# A nanobody against the UPF0235 protein DCQ77_11960

A phenylalanine sat in the middle of the site, at the end of a target helix, where it met another phenylalanine from the nanobody. The target was the UPF0235 protein DCQ77_11960 from Betaproteobacteria, possibly just one domain of it. All structures and effects described here were computed, and none was confirmed by experiment.

Target sequence: MQFEPEQARILLYVQPGASSSEIVGLHDGALKLRVAAAAVDGKANTMVCHLIADAFALPRRCVKITVGAKSRRKTIIITPLDGEAAQKLEEMGKRYDKSS

Starting nanobody sequence: QVQLQESGGGLVQAGGSLRLSCAASGNIRIIITTGWYRQAPGKEREFVAAISNLDFTNYADSVKGRFTISRDNAKNTVYLQMNSLKPEDTAVYYCASNQGDYWGQGTQVTVSS

This is the structural model for those sequences.
Amino acid sequence: MQFEPEQARILLYVQPGASSSEIVGLHDGALKLRVAAAAVDGKANTMVCHLIADAFALPRRCVKITVGAKSRRKTIIITPLDGEAAQKLEEMGKRYDKSS
Amino acid sequence: QVQLQESGGGLVQAGGSLRLSCAASGNIRIIITTGWYRQAPGKEREFVAAISNLDFTNYADSVKGRFTISRDNAKNTVYLQMNSLKPEDTAVYYCASNQGDYWGQGTQVTVSS
């Protein structure tokens, strides 16, 4: 994960077709997600953004896909990013880096 | 399919405390975050607090320091501890999962001055 004053950039690896959506851990240098959506690109992308926002307890409008909308390897940004939100993201990164 | 049931609302004097509960049932594995929203008469529904299944929390500025959200996984229940209540906190409080995918019926909180 990369942090800048106004936003965070997160690399994702997304596995569709799961029974439920969840953050799994690290996969090849990216945060791995499972999403419950069928392989419909737009719906899966919406579920990705909602999963990230919900898991960090952030407003859903704050999470956007910027790269890889039609790929399992995606980049999202989280913006705007205040100090409290940045601390949550740093803590999340440490949890998955150490526990996976 | 998720069902949410609020409880703990009521009438309280300004400066008092209440604890709201949101019990979840059904397919609870799909719940990632649980939150509280409130709506006063003539106003839009507003966010109050949320807690994720990773224990990250978020609070509206108007309630920070007075309200605490927590969860009990064994009971599939999320709590909102409301301290130092003000008349401005008077509203119907709704529990919602995943930022509005599922809603409870609401519970009335009335704070008298």

Numbering runs sequentially along each chain and follows no antibody scheme. Each design made one replacement in the nanobody and was compared with the baseline, the best design up to that point.

## CDR1 and CDR2 along the target helices

The first design made the replacement N58G in CDR2. Nanobody N58 had packed against target A57 and hydrogen-bonded to its backbone. The result was a poorer predicted binder. Glycine only grazed target A57 and K88, and nanobody L54 lost its packing on target M92. The added backbone flexibility may have loosened CDR2.

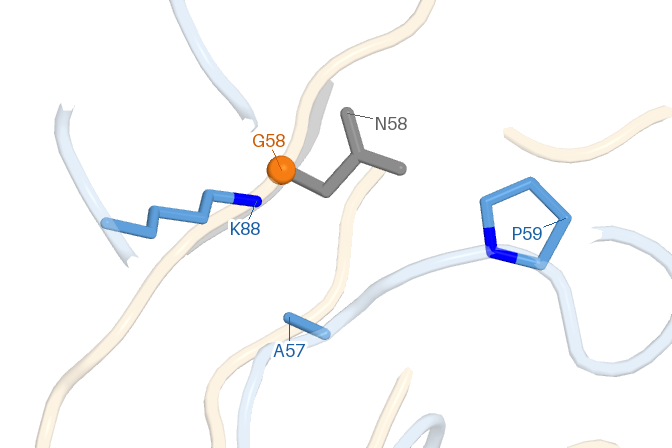
N58G near target A57, P59 and K88, with the old side chain in gray, the new one in orange and target residues in blue. Throughout, dashed lines are the polar contacts of just the one model drawn; the text counts only contacts that most of the models share.

I32Y changed a CDR1 isoleucine that rested on target L51, D54 and A55. This design was far less likely to bind, by the model. No reliable pose emerged, so there were no contacts to inspect, but a tyrosine ring was probably too bulky for that spot on the helix.

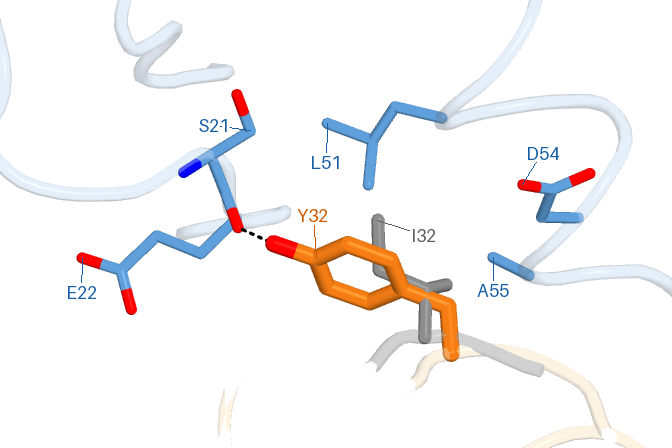
I32Y beside target L51, D54 and A55.

S52T added a methyl group to a CDR2 serine that packed on target A55 and hydrogen-bonded to its backbone. Predicted binding was much weaker, and the complex could not be placed with confidence. The serine seemed to sit so close to the target that even a small branch interfered.

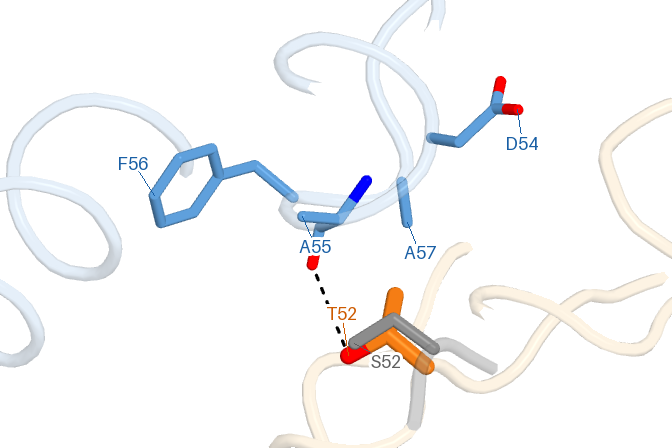
S52T beside target D54, A55, F56 and A57.

L54I altered the CDR2 leucine that lay against target M92 and made a backbone hydrogen bond to target R95. The design was predicted to bind more weakly, and its pose was uncertain. Isoleucine is the same size as leucine but branches at the beta carbon, next to the backbone, which may have suited this loop less well.

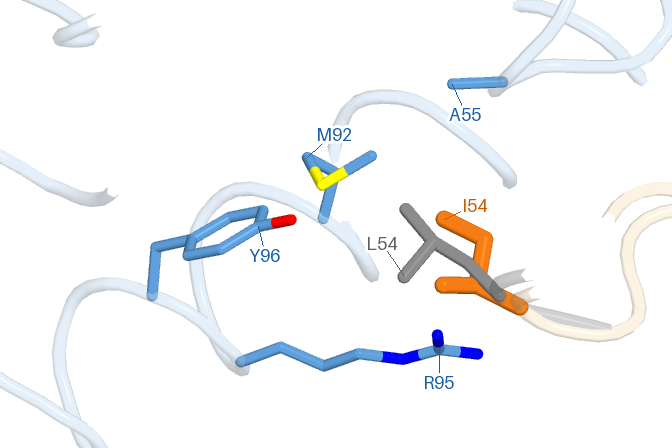
L54I near target A55, M92, R95 and Y96.

T33N replaced a CDR1 threonine that simply packed on target D54. It gave a better predicted binder and became the baseline. The asparagine kept that packing and added a hydrogen bond to the D54 backbone. This bond apparently outweighed the loss of packing between nanobody L54 and target M92, and between nanobody F56 and target E91.

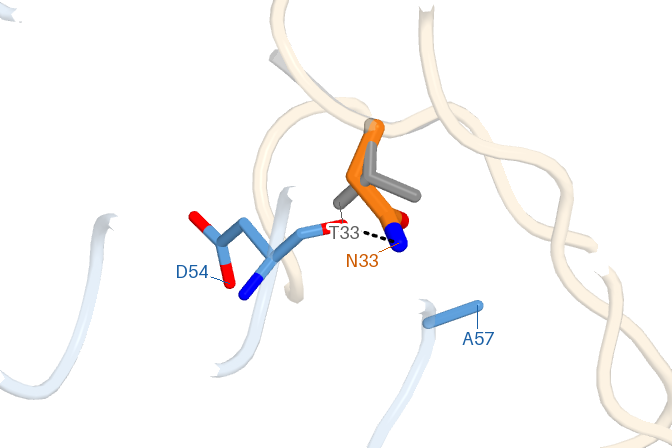
T33N beside target D54 and A57.

In T57Y, the outgoing CDR2 threonine had held target K88 through a backbone hydrogen bond. Predicted binding was about the same, and the baseline kept threonine. Tyrosine made the same bond and nothing more, as one might expect when the main chain does the work.

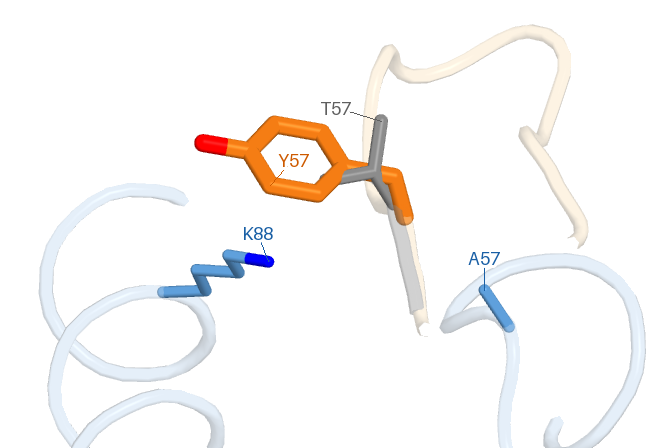
T57Y near target A57 and K88.

S52Y put a ring in place of the nanobody serine bonded to the backbone of target A55. By the model, this design was far less likely to bind, and it had no dependable pose. Together with threonine, it suggested that there was no room here for anything larger than serine.

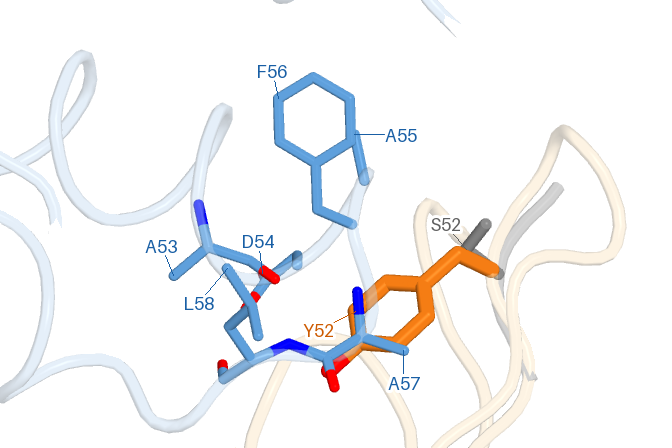
S52Y in an overlay with target residues A53 through L58.

N58A removed the nanobody amide that packed on target A57 and bonded to its backbone. The design was predicted to bind more tightly, and the baseline now carried T33N+N58A. Alanine only brushed target A57 and K88, while nanobody F56 regained its packing on target E91. The asparagine's hydrogen bond was evidently dispensable. Glycine had made similarly faint contacts, so alanine's advantage may have been a steadier backbone, although the two were tried on different baselines.

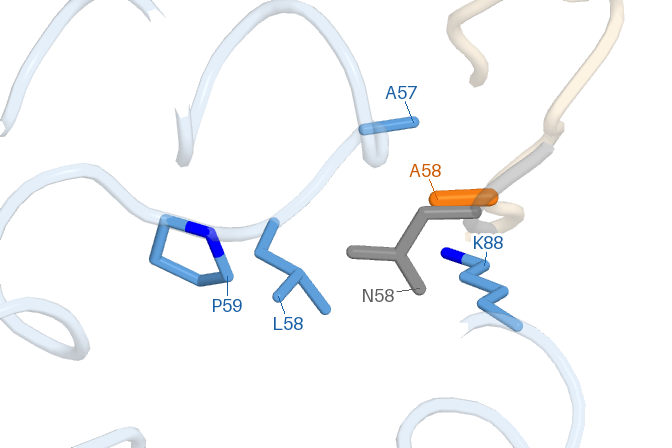
N58A near target A57, L58, P59 and K88.

## CDR1, CDR3 and the target D54–R60 edge

I28T changed a CDR1 residue that had no consistent contact with the target. The design was about as likely to bind, by the model, and was not adopted. Threonine also stayed out of reach, which probably explained the indifference.

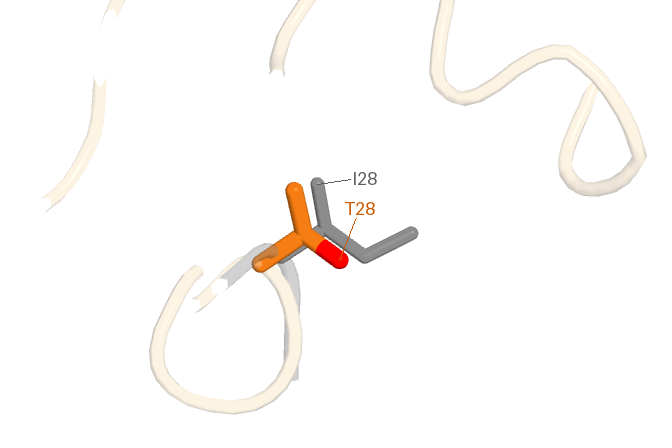
I28T, with no target residue close enough to be drawn.

N98Q lengthened a CDR3 asparagine whose backbone hydrogen-bonded to target R60. It was a much poorer predicted binder. Glutamine kept the bond and packed on target D54, and nanobody A58 settled against target A57. However, nanobody L54 lost its backbone bond to target R95, and nanobody F56 lost target E91. The longer side chain may have nudged the whole nanobody, gaining contacts at one end of the site at the expense of the other.

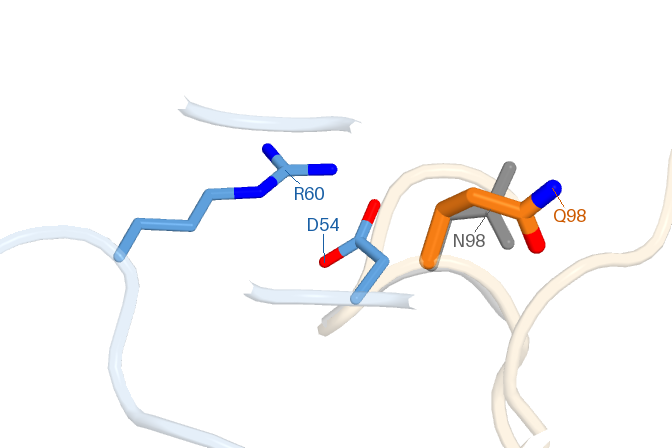
N98Q beside target D54 and R60.

I32V trimmed a carbon from the nanobody isoleucine lying on target L51, D54 and A55. Predicted binding was essentially unchanged, so isoleucine stayed. Valine reached the same residues, suggesting that a compact aliphatic group was enough.

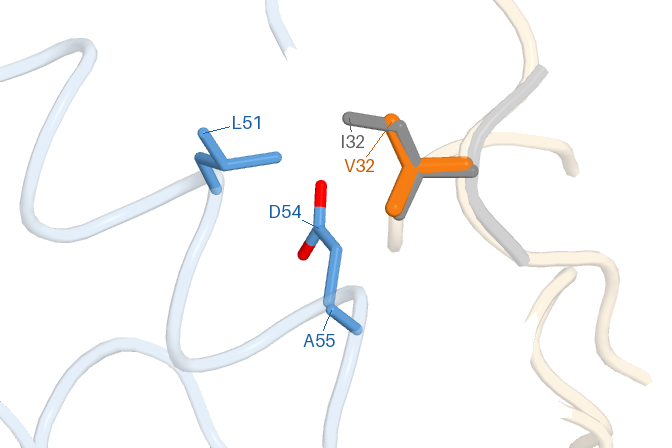
I32V beside target L51, D54 and A55.

## CDR2 near target M92 and CDR3 near target R60

L54V shortened the nanobody leucine, which had its backbone bond to target R95 and, in some designs, packing on target M92. The design was less likely to bind, by the model. Valine kept the bond but did not pack on M92. It shares isoleucine's beta branch, and both may have struggled to extend toward the target.

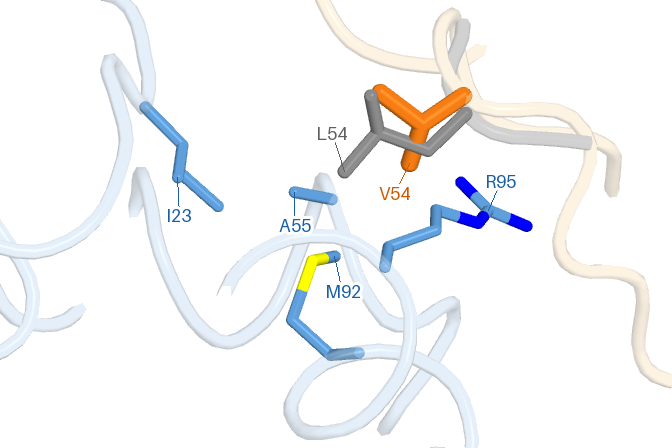
L54V near target I23, A55, M92 and R95.

N98K introduced a positive charge at the CDR3 position whose backbone bonded to target R60. This design was predicted to bind far more weakly and yielded no trustworthy pose. Repulsion from R60 could have contributed, but neutral glutamine had also fared badly, so length was the likelier common cause.

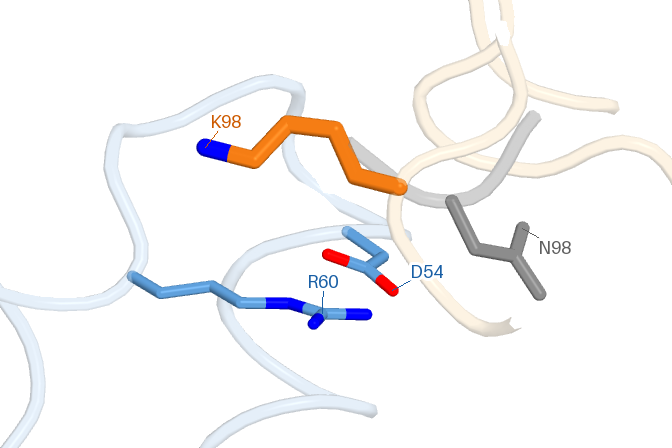
N98K in an overlay with target D54 and R60.

L54Y placed an aromatic side chain where the nanobody leucine met target M92 and R95. It was a better predicted binder and joined T33N+N58A in the baseline. Tyrosine kept the backbone bond to R95, packed on target I23, A55 and M92, and hydrogen-bonded to the I23 backbone. Its ring appeared to fill a hydrophobic space while its hydroxyl reached a strand that leucine had not touched.

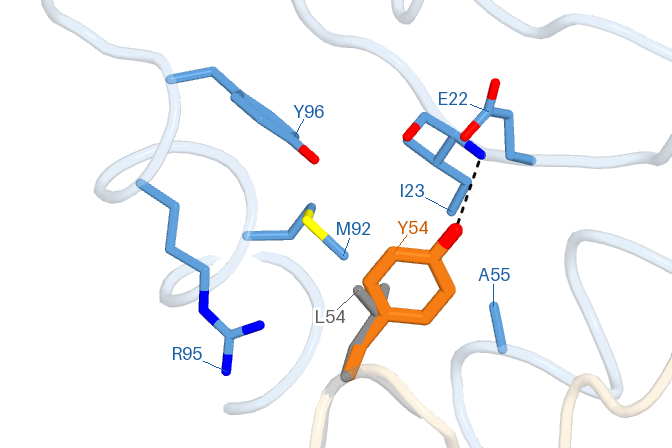
L54Y among target E22, I23, A55, M92, R95 and Y96.

## The groove around target F56

F56W enlarged the nanobody's CDR2 phenylalanine, which nestled among target F56, K88, E91, M92 and R95. The design was far less likely to bind, by the model. The nanobody adopted a different pose, with tryptophan packing on target I10, L26, L31, L89, M92 and G93 and bonding to the L89 backbone. The larger ring probably did not fit the original groove, and its new contacts did not compensate.

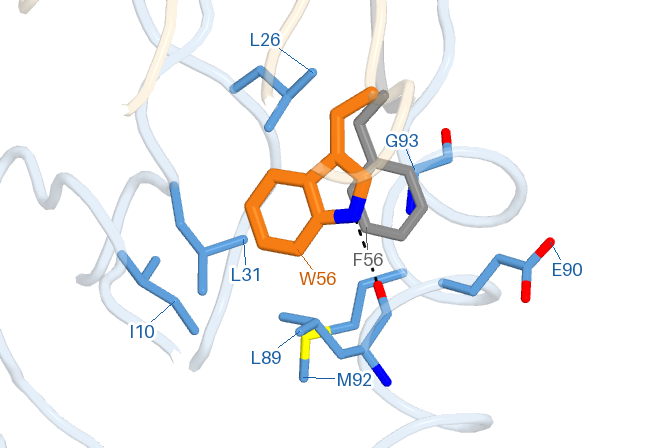
F56W in an overlay with target I10, L26, L31, L89, M92 and G93.

F56D exchanged the same nanobody ring, bedded against target F56 and the K88–R95 stretch of helix, for a short acid. Predicted binding was much weaker, with no convincing pose. Despite the nearby target K88 and R95, the groove seemed to need hydrophobic packing, which aspartate could not supply.

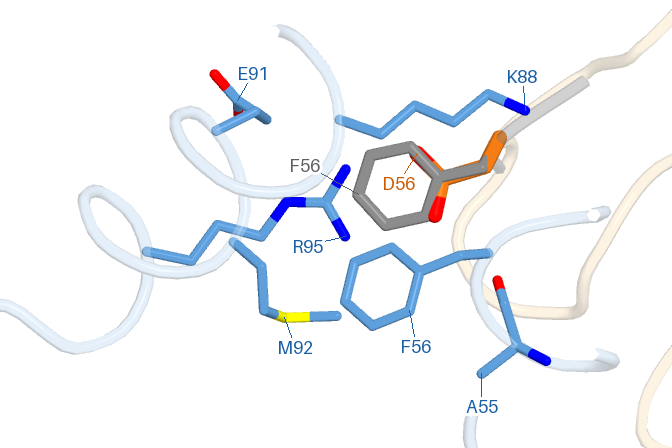
F56D in an overlay with target F56, K88, E91, M92 and R95.

## The interface as a whole

The best design was T33N+L54Y+N58A. It was predicted to bind far more tightly than the starting nanobody, and its interface was modelled with confidence.

Final nanobody sequence: QVQLQESGGGLVQAGGSLRLSCAASGNIRIIINTGWYRQAPGKEREFVAAISNYDFTAYADSVKGRFTISRDNAKNTVYLQMNSLKPEDTAVYYCASNQGDYWGQGTQVTVSS

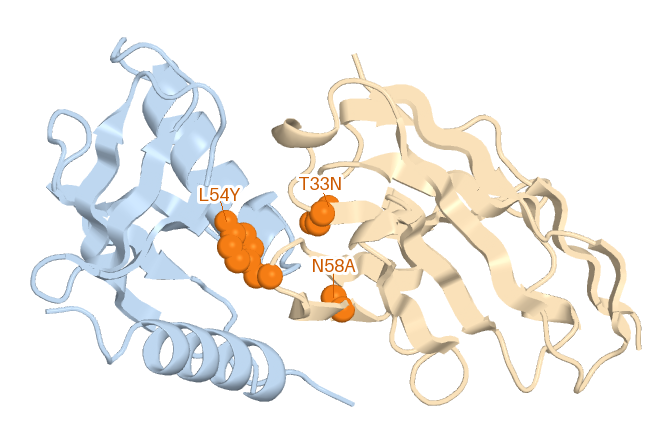
The whole final complex, with the target in pale blue, the nanobody in pale orange and the side chains that differ from the start as orange spheres.

The predictions favored an aromatic core in nanobody CDR2, with phenylalanine at 56 in the groove by target F56 and M92, and tyrosine at 54 reaching target I23. Around it, they favored compact nanobody residues: isoleucine or valine at 32, asparagine at 33 and serine at 52 for backbone bonds to target D54 and A55, alanine at 58 and asparagine at 98. Positions 28 and 57 tolerated the replacements tried. Nanobody Q99 and D101 engaged target D54, L58 and R60, and K64 formed a salt bridge with target E84, but these positions were never varied.

In the nanobody, the predictions argued against a ring at 32, anything larger than serine at 52, beta branching at 54, tryptophan or an acid at 56, glycine at 58 and longer side chains at 98.